# Designing a minibinder for a bacterial DUF3052 protein

The target is a bacterial protein containing a DUF3052 domain. Its binding site spans a stretch of β-strand, one face of a helix and the neighbouring loops. The starting design is a 73-residue helical minibinder that meets this surface mainly with its first two helices.

Target sequence: MGTSQKSGDRPTGGKGPAGPAHDLEPGQVVQELGWDSDVDEDLREQIESAIEGELIEDSVDAVDVVVLWWRDDDGDVGDGLMDALTDLTDDGRIWLLTPKVGRDNYVDPADIAEAAATAGLAMTSTIAVSGDWSASKLVRTKGARR

Starting binder: NNEEESEEEARELYAELVEYFSENMEEIKDERNKKIFMGMFELMVKAKQAGLLDKEIVKLFKEMAERFLEALQ

The predicted pose of the binder on its target:
Amino acid sequence: MGTSQKSGDRPTGGKGPAGPAHDLEPGQVVQELGWDSDVDEDLREQIESAIEGELIEDSVDAVDVVVLWWRDDDGDVGDGLMDALTDLTDDGRIWLLTPKVGRDNYVDPADIAEAAATAGLAMTSTIAVSGDWSASKLVRTKGARR
Amino acid sequence: NNEEESEEEARELYAELVEYFSENMEEIKDERNKKIFMGMFELMVKAKQAGLLDKEIVKLFKEMAERFLEALQ
Repeated sequence: MGTSQKSGDRPTGGKGPAGPAHDLEPGQVVQELGWDSDVDEDLREQIESAIEGELIEDSVDAVDVVVLWWRDDDGDVGDGLMDALTDLTDDGRIWLLTPKVGRDNYVDPADIAEAAATAGLAMTSTIAVSGDWSASKLVRTKGARR
Repeated sequence: NNEEESEEEARELYAELVEYFSENMEEIKDERNKKIFMGMFELMVKAKQAGLLDKEIVKLFKEMAERFLEALQ
């Protein structure tokens, strides 16, 4: 790996361009959908710390970011994305969290990309979050922003 | 049989390559380079959707991704 990594980056729990929490700022409204007992509690705590607030479940007027947990046995991921779009602002984005490839209830990135396109979204990042979860950043495409 | 084993091996290689992209995406700090790397991932996904990812094609994508990351040294 040809990197310019300095010793200070590795392997810290410090701030880096990692995960959904690093895409967040204090005061943003983040809705959590699809919660179940298998979620990554450390990530949830990082998100709440980054926004300096709590994740919300309820429908509200304007959501800056939706964190959507989805497993293959939850159904069609496109249905989850439609739910996530309900209160999302024009400039908002979705972080879709799915079980990592190779695990039960894995969601194929090809299915995610297809469902996103149908919903007017584009996948702009895919990252490993933990030993159990992957995250896909989905943003509105042309004309989908208001 | 051999056909079923080959298809299963291709699925396993694809899964490994998906993980490779996701594990290395964060290591790329330059936004232009990250977009290029993400573009490789998107191309692989489109090839998968088109039914074009056999075992040999997946290996070519992996080599391309590996060489790209090496070039960023």

All structures and outcomes here are computed rather than measured, so even a believable effect on binding is only a prediction. Each mutant is built from, and compared with, the current lead, which at first is the starting design. Substitutions are always in the binder.

## Helix 1 and the loop after it

Phe21Tyr ranks far worse. Phe21 only grazes the target's Thr126, yet with an added hydroxyl the complex can no longer be modelled with confidence. So light a contact does not explain the result; the ring may matter more for the binder's own packing.

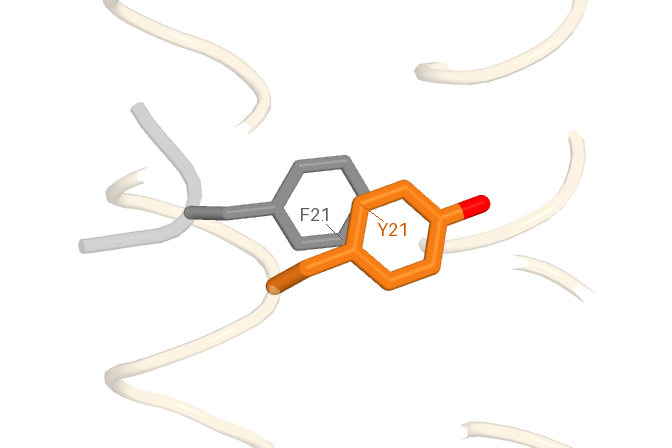
Phe21Tyr, with the old side chain in gray and the new one in orange; target residues, blue in these close-ups, are too distant to be drawn here. Only one of the repeated predictions is pictured each time, with dashes for its possible hydrogen bonds; the discussion ignores those that don't recur across predictions.

For Glu23Pro, the predicted effect is strongly negative. Glu23 makes only marginal contact with the target's Lys100 and Ala128, and the mutant has no reliable placement. Proline lacks a backbone NH and tends to distort helices, which could disturb the neighbouring Ser22 and its backbone hydrogen bond to the target's Ala128.

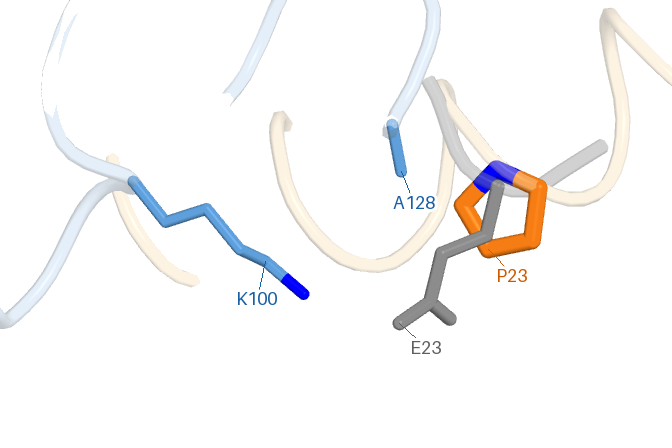
Glu23Pro, laid onto the earlier design's pose, beside target Lys100 and Ala128.

Tyr14His is inferior by the score. Tyr14 rests against the target's Asp108 and hydrogen-bonds to it, whereas His14 keeps no consistent contact with the target. Histidine can donate a hydrogen bond too, but it is probably too short to reach this carboxylate.

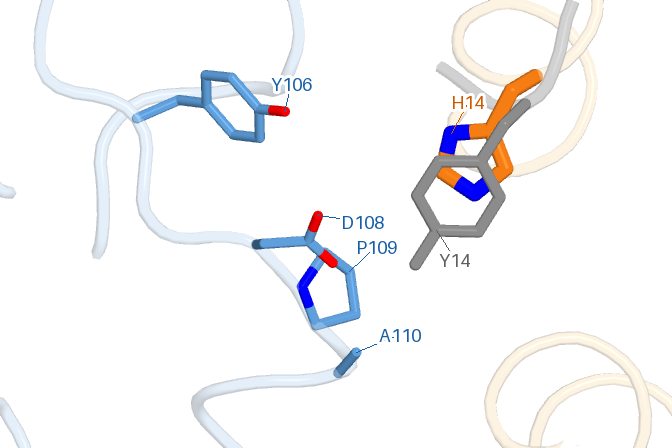
Tyr14His near target Tyr106, Asp108, Pro109 and Ala110.

Phe21Asn ranks much worse, and its docking is uncertain. Again, the faint contact with the target's Thr126 is little help as an explanation. Since both a larger and a smaller polar replacement do badly, position 21 seems to need a nonpolar side chain, perhaps to support the helices.

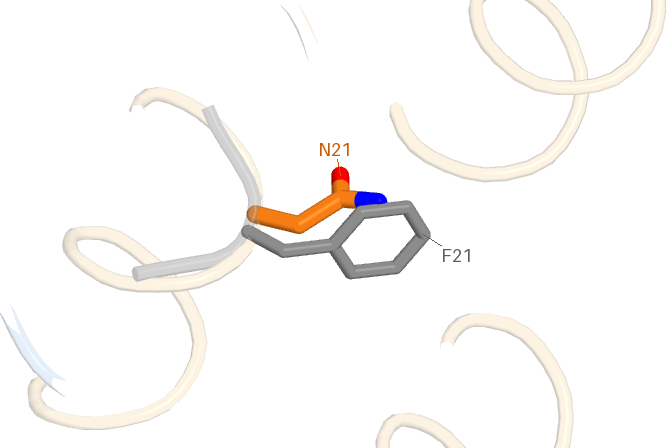
Phe21Asn, laid onto the earlier design's pose, with no target residue near enough to draw.

The predicted effect of Met25Gln is sharply negative. Met25 lies against Thr126 and Ile127 on the target's strand, and the mutant yields no trustworthy complex. Glutamine is about as long, so the likely problem is a polar amide on a surface that suits a greasy side chain.

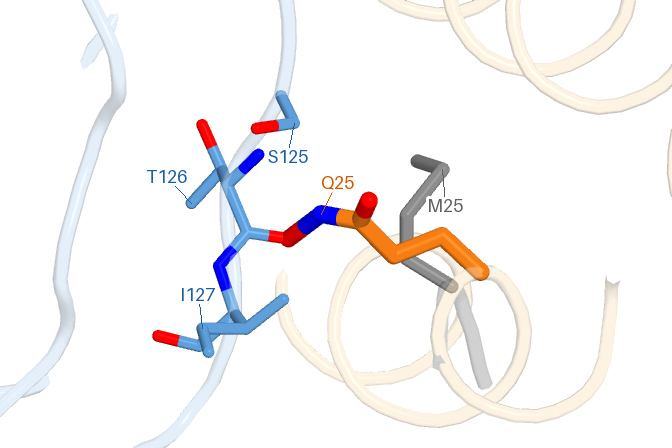
Met25Gln beside target Ser125, Thr126 and Ile127.

Tyr14Leu is far inferior by the score. Leucine has neither the ring nor the hydroxyl with which Tyr14 engages the target's Asp108, and the binder's position becomes uncertain. Together with the histidine result, this suggests that both reach and hydrogen bonding matter here.

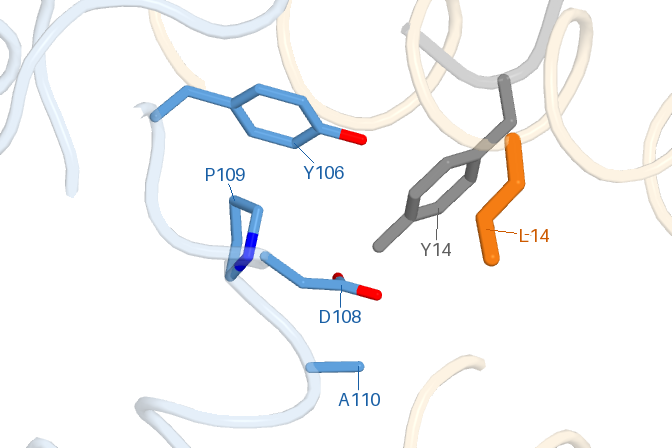
Tyr14Leu near target Tyr106, Asp108, Pro109 and Ala110.

Lys29Glu ranks about the same, so it is not kept. Lys29, in a binder loop, leans on the target's Pro17, while Glu29 finds no lasting partner. That contact appears dispensable, and even reversing the charge is tolerated.

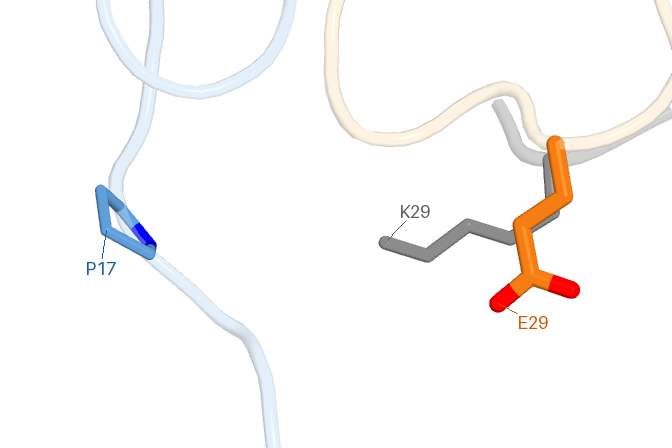
Lys29Glu next to target Pro17.

## Both helices against the strand and nearby loops

Tyr14Ile with Gln49Thr ranks far worse. In the current lead, Tyr14 hydrogen-bonds to the target's Asp108 and Gln49 to the backbone of its Ala110; the double mutant cannot be placed confidently. The other results at position 14 make losing tyrosine a suspect, but both new residues are β-branched and less comfortable in helices, and their effects cannot be separated.

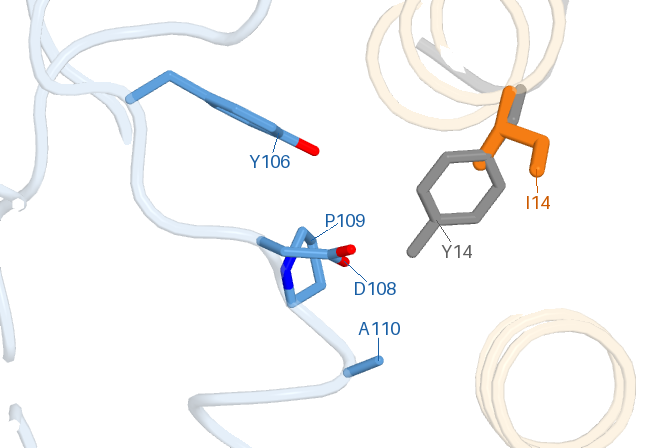
Tyr14Ile, laid onto the earlier design's pose, near target Tyr106, Asp108, Pro109 and Ala110.

Met38Ser has a strongly negative predicted effect. From helix 2, Met38 stretches along the target's strand over Met123, Thr124, Ser125 and Thr126. Serine is too short to cover that surface, which plausibly explains why no dependable binding mode emerges.

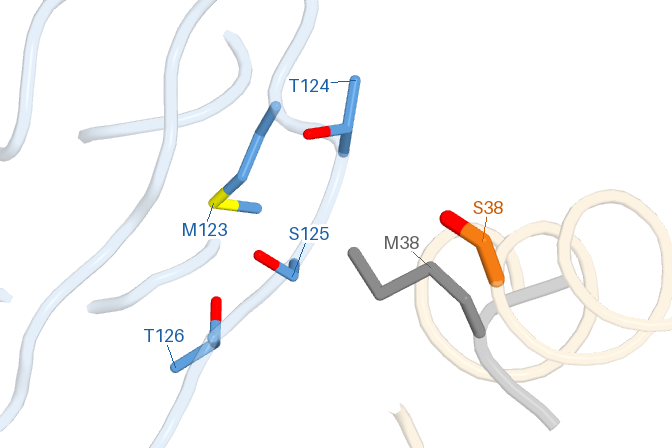
Met38Ser opposite target Met123, Thr124, Ser125 and Thr126.

Glu26Met with Phe41Tyr is much inferior by the score. Glu26 sits against the target's Ala18 and Ile127, and Phe41 against its Pro109 and Thr126, but the mutant's arrangement is unresolved. A hydroxyl may fit poorly between those last two residues, though neither substitution is tested alone.

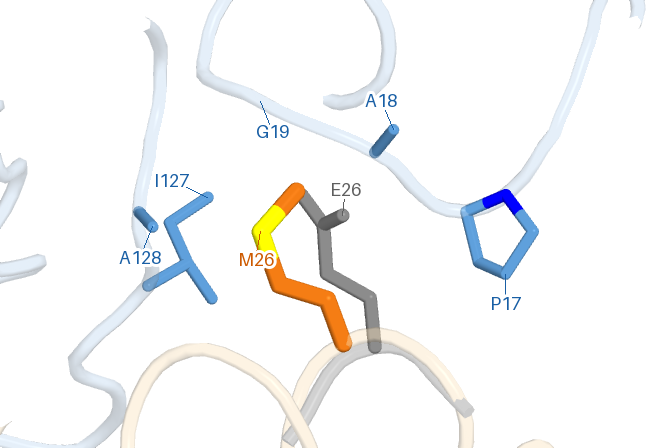
Glu26Met, laid onto the earlier design's pose, near target Pro17, Ala18, Ile127 and Ala128.

## Helix 1 at Lys100, Val101 and Tyr106 of the target

Ala15Leu ranks better and becomes the current lead. Ala15 reaches only the target's Val101, while Leu15 keeps that contact and extends to its Tyr106. The larger side chain probably buries more of this hydrophobic patch, and leucine is well suited to a helix.

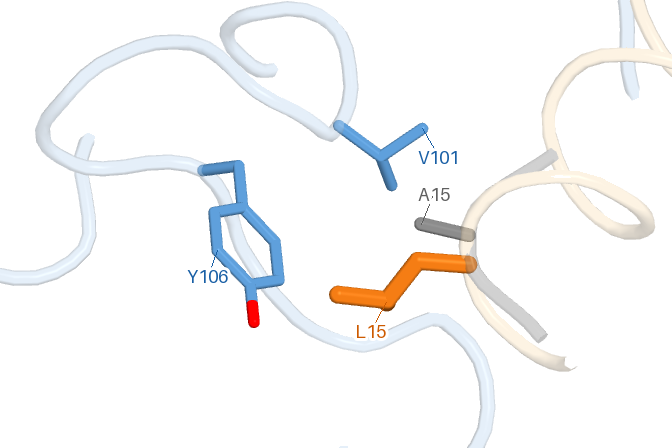
Ala15Leu beside target Val101 and Tyr106.

For Glu23Phe with Lys48Glu, the predicted effect is heavily negative. In the current lead, Glu23 forms a salt bridge with the target's Lys100, and Lys48 forms one with its Asp108. The mutant gives up both charge pairings and has no credible docked structure. Glu48 may also repel Asp108, but the blame cannot be assigned to either substitution alone.

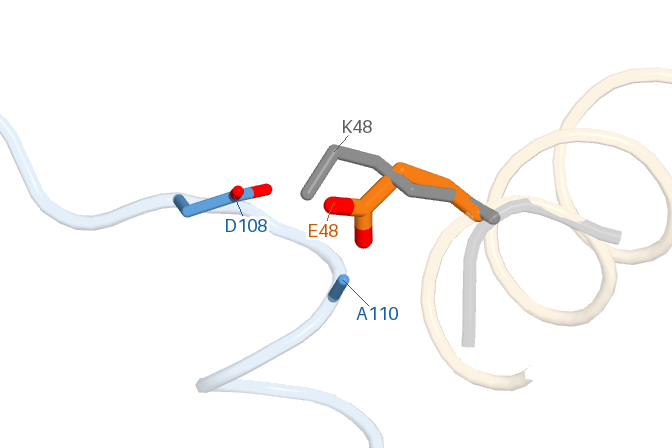
Lys48Glu, laid onto the earlier design's pose, near target Asp108 and Ala110.

## The target's helix, its strand and the periphery

Gln49Ser is superior by the score and joins Leu15 in the current lead. Gln49 presses against the target's Ala110 and hydrogen-bonds to its backbone, whereas Ser49 merely brushes Ala110 and Glu114. The contacts do not explain the gain, although a smaller residue might let the helices settle together more easily.

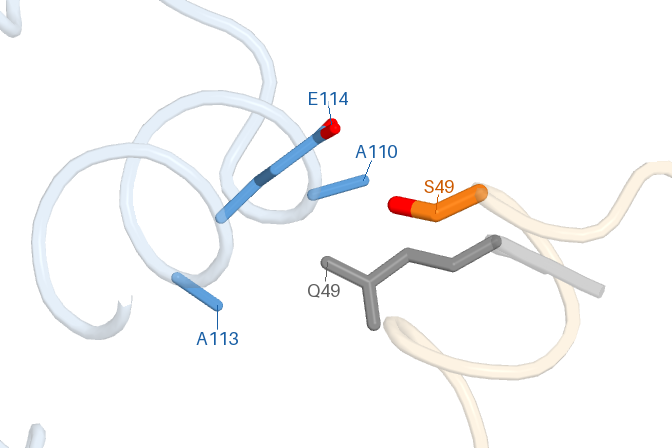
Gln49Ser facing target Ala110, Ala113 and Glu114.

Ser22Gln with Val45Leu has a positive predicted effect, and both are carried forward. Like Ser22, Gln22 contacts the target's Ile127 and makes a backbone-to-backbone hydrogen bond with its Ala128. It also lies against Thr126 and Ala128 and adds a hydrogen bond to Thr126. Leu45 covers the target's Pro109 and Ala110, as Val45 does.

Elsewhere, the binder's Ser49 now touches and hydrogen-bonds to the target's Glu114, while Met38 loses contact with Thr126. Glutamine's longer polar reach and leucine's greater helix preference could both contribute, so the credit belongs to the pair.

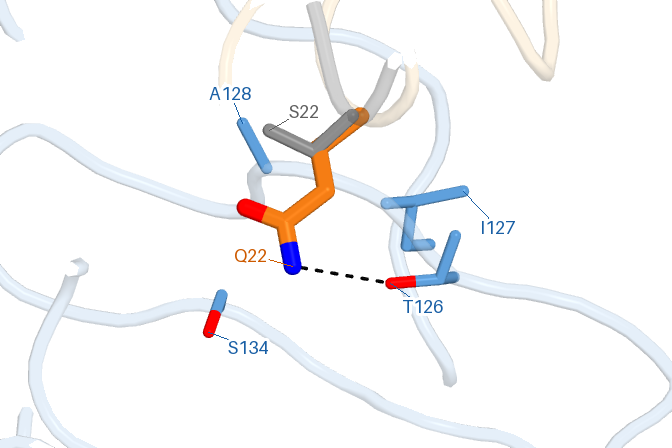
Ser22Gln beside target Thr126, Ile127, Ala128 and Ser134.

Glu42Asn is level with the current lead by the score and is left out. Glu42 only skims the target's Met123, while Asn42 hydrogen-bonds to its backbone. The binder's Met38 regains Thr126 and Leu45 reaches Met123, but Ser49 loses its contact and hydrogen bond with Glu114. These gains and losses may simply cancel.

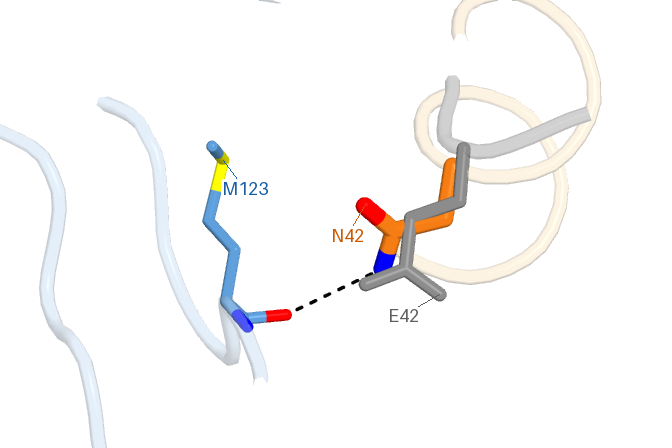
Glu42Asn next to target Met123.

The predicted effect of Glu26Ile is neutral, so Glu26 stays. Both side chains rest against the target's Ala18 and Ile127, suggesting that the carbon portion makes the contact and the charge is not essential. This tolerance casts some suspicion on Phe41Tyr in the earlier double mutant, though methionine is not isoleucine.

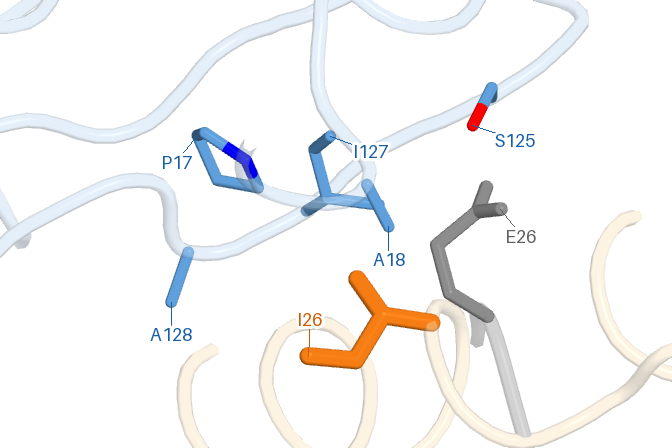
Glu26Ile near target Pro17, Ala18, Ile127 and Ala128.

Ile57Val ranks no differently and is not adopted. This position is in helix 3, where neither residue makes sustained contact with the target, and the binder appears to tolerate the slightly smaller side chain.

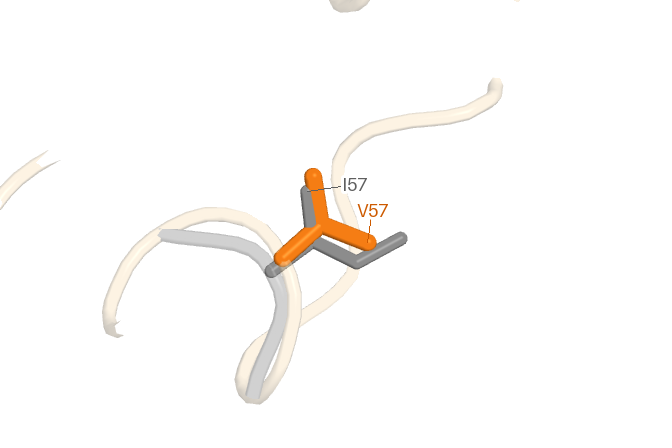
Ile57Val, with no target residue close enough to draw.

## The interface as a whole

The best design carries Ala15Leu, Ser22Gln, Val45Leu and Gln49Ser. It ranks far better than the starting design, and its interface is predicted with confidence.

Final binder: NNEEESEEEARELYLELVEYFQENMEEIKDERNKKIFMGMFELMLKAKSAGLLDKEIVKLFKEMAERFLEALQ

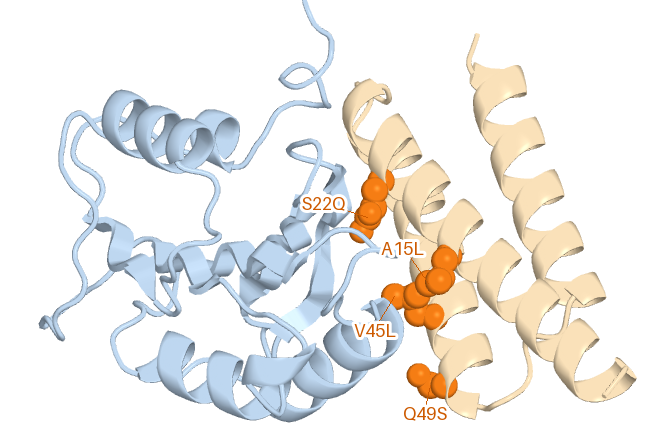
The final complex, with the target in pale blue, the binder in pale orange and the side chains that differ from the start as orange spheres.

The predictions favor hydrophobic coverage of the target's strand and the patches beside it. The binder's Met25 and Met38 lie along the strand from Met123 to Ile127, where long nonpolar side chains seem to be needed. Phe41 and Leu45 cover the target's Pro109, Leu15 spans its Val101 and Tyr106, and Val18 touches both Val101 and Pro109. Phe21 is best retained despite making little direct contact.

Among the polar contacts, the best supported is the binder's Tyr14 at the target's Asp108, where no replacement does as well. The favored design also pairs its Lys48 with Asp108, Glu23 with Lys100, Arg11 with Tyr106, Gln22 with Thr126 and the Ala128 backbone, and a small Ser49 with Glu114. Binder positions 26, 29, 42 and 57 each accept a substitution with no clear gain or loss.

The predictions argue against polar replacements at binder positions 21, 25 and 38, proline at 23, shorter side chains at 14, and giving up the salt bridges at 23 and 48 together. They also caution against counting on a new hydrogen bond without checking what shifts across the rest of the interface.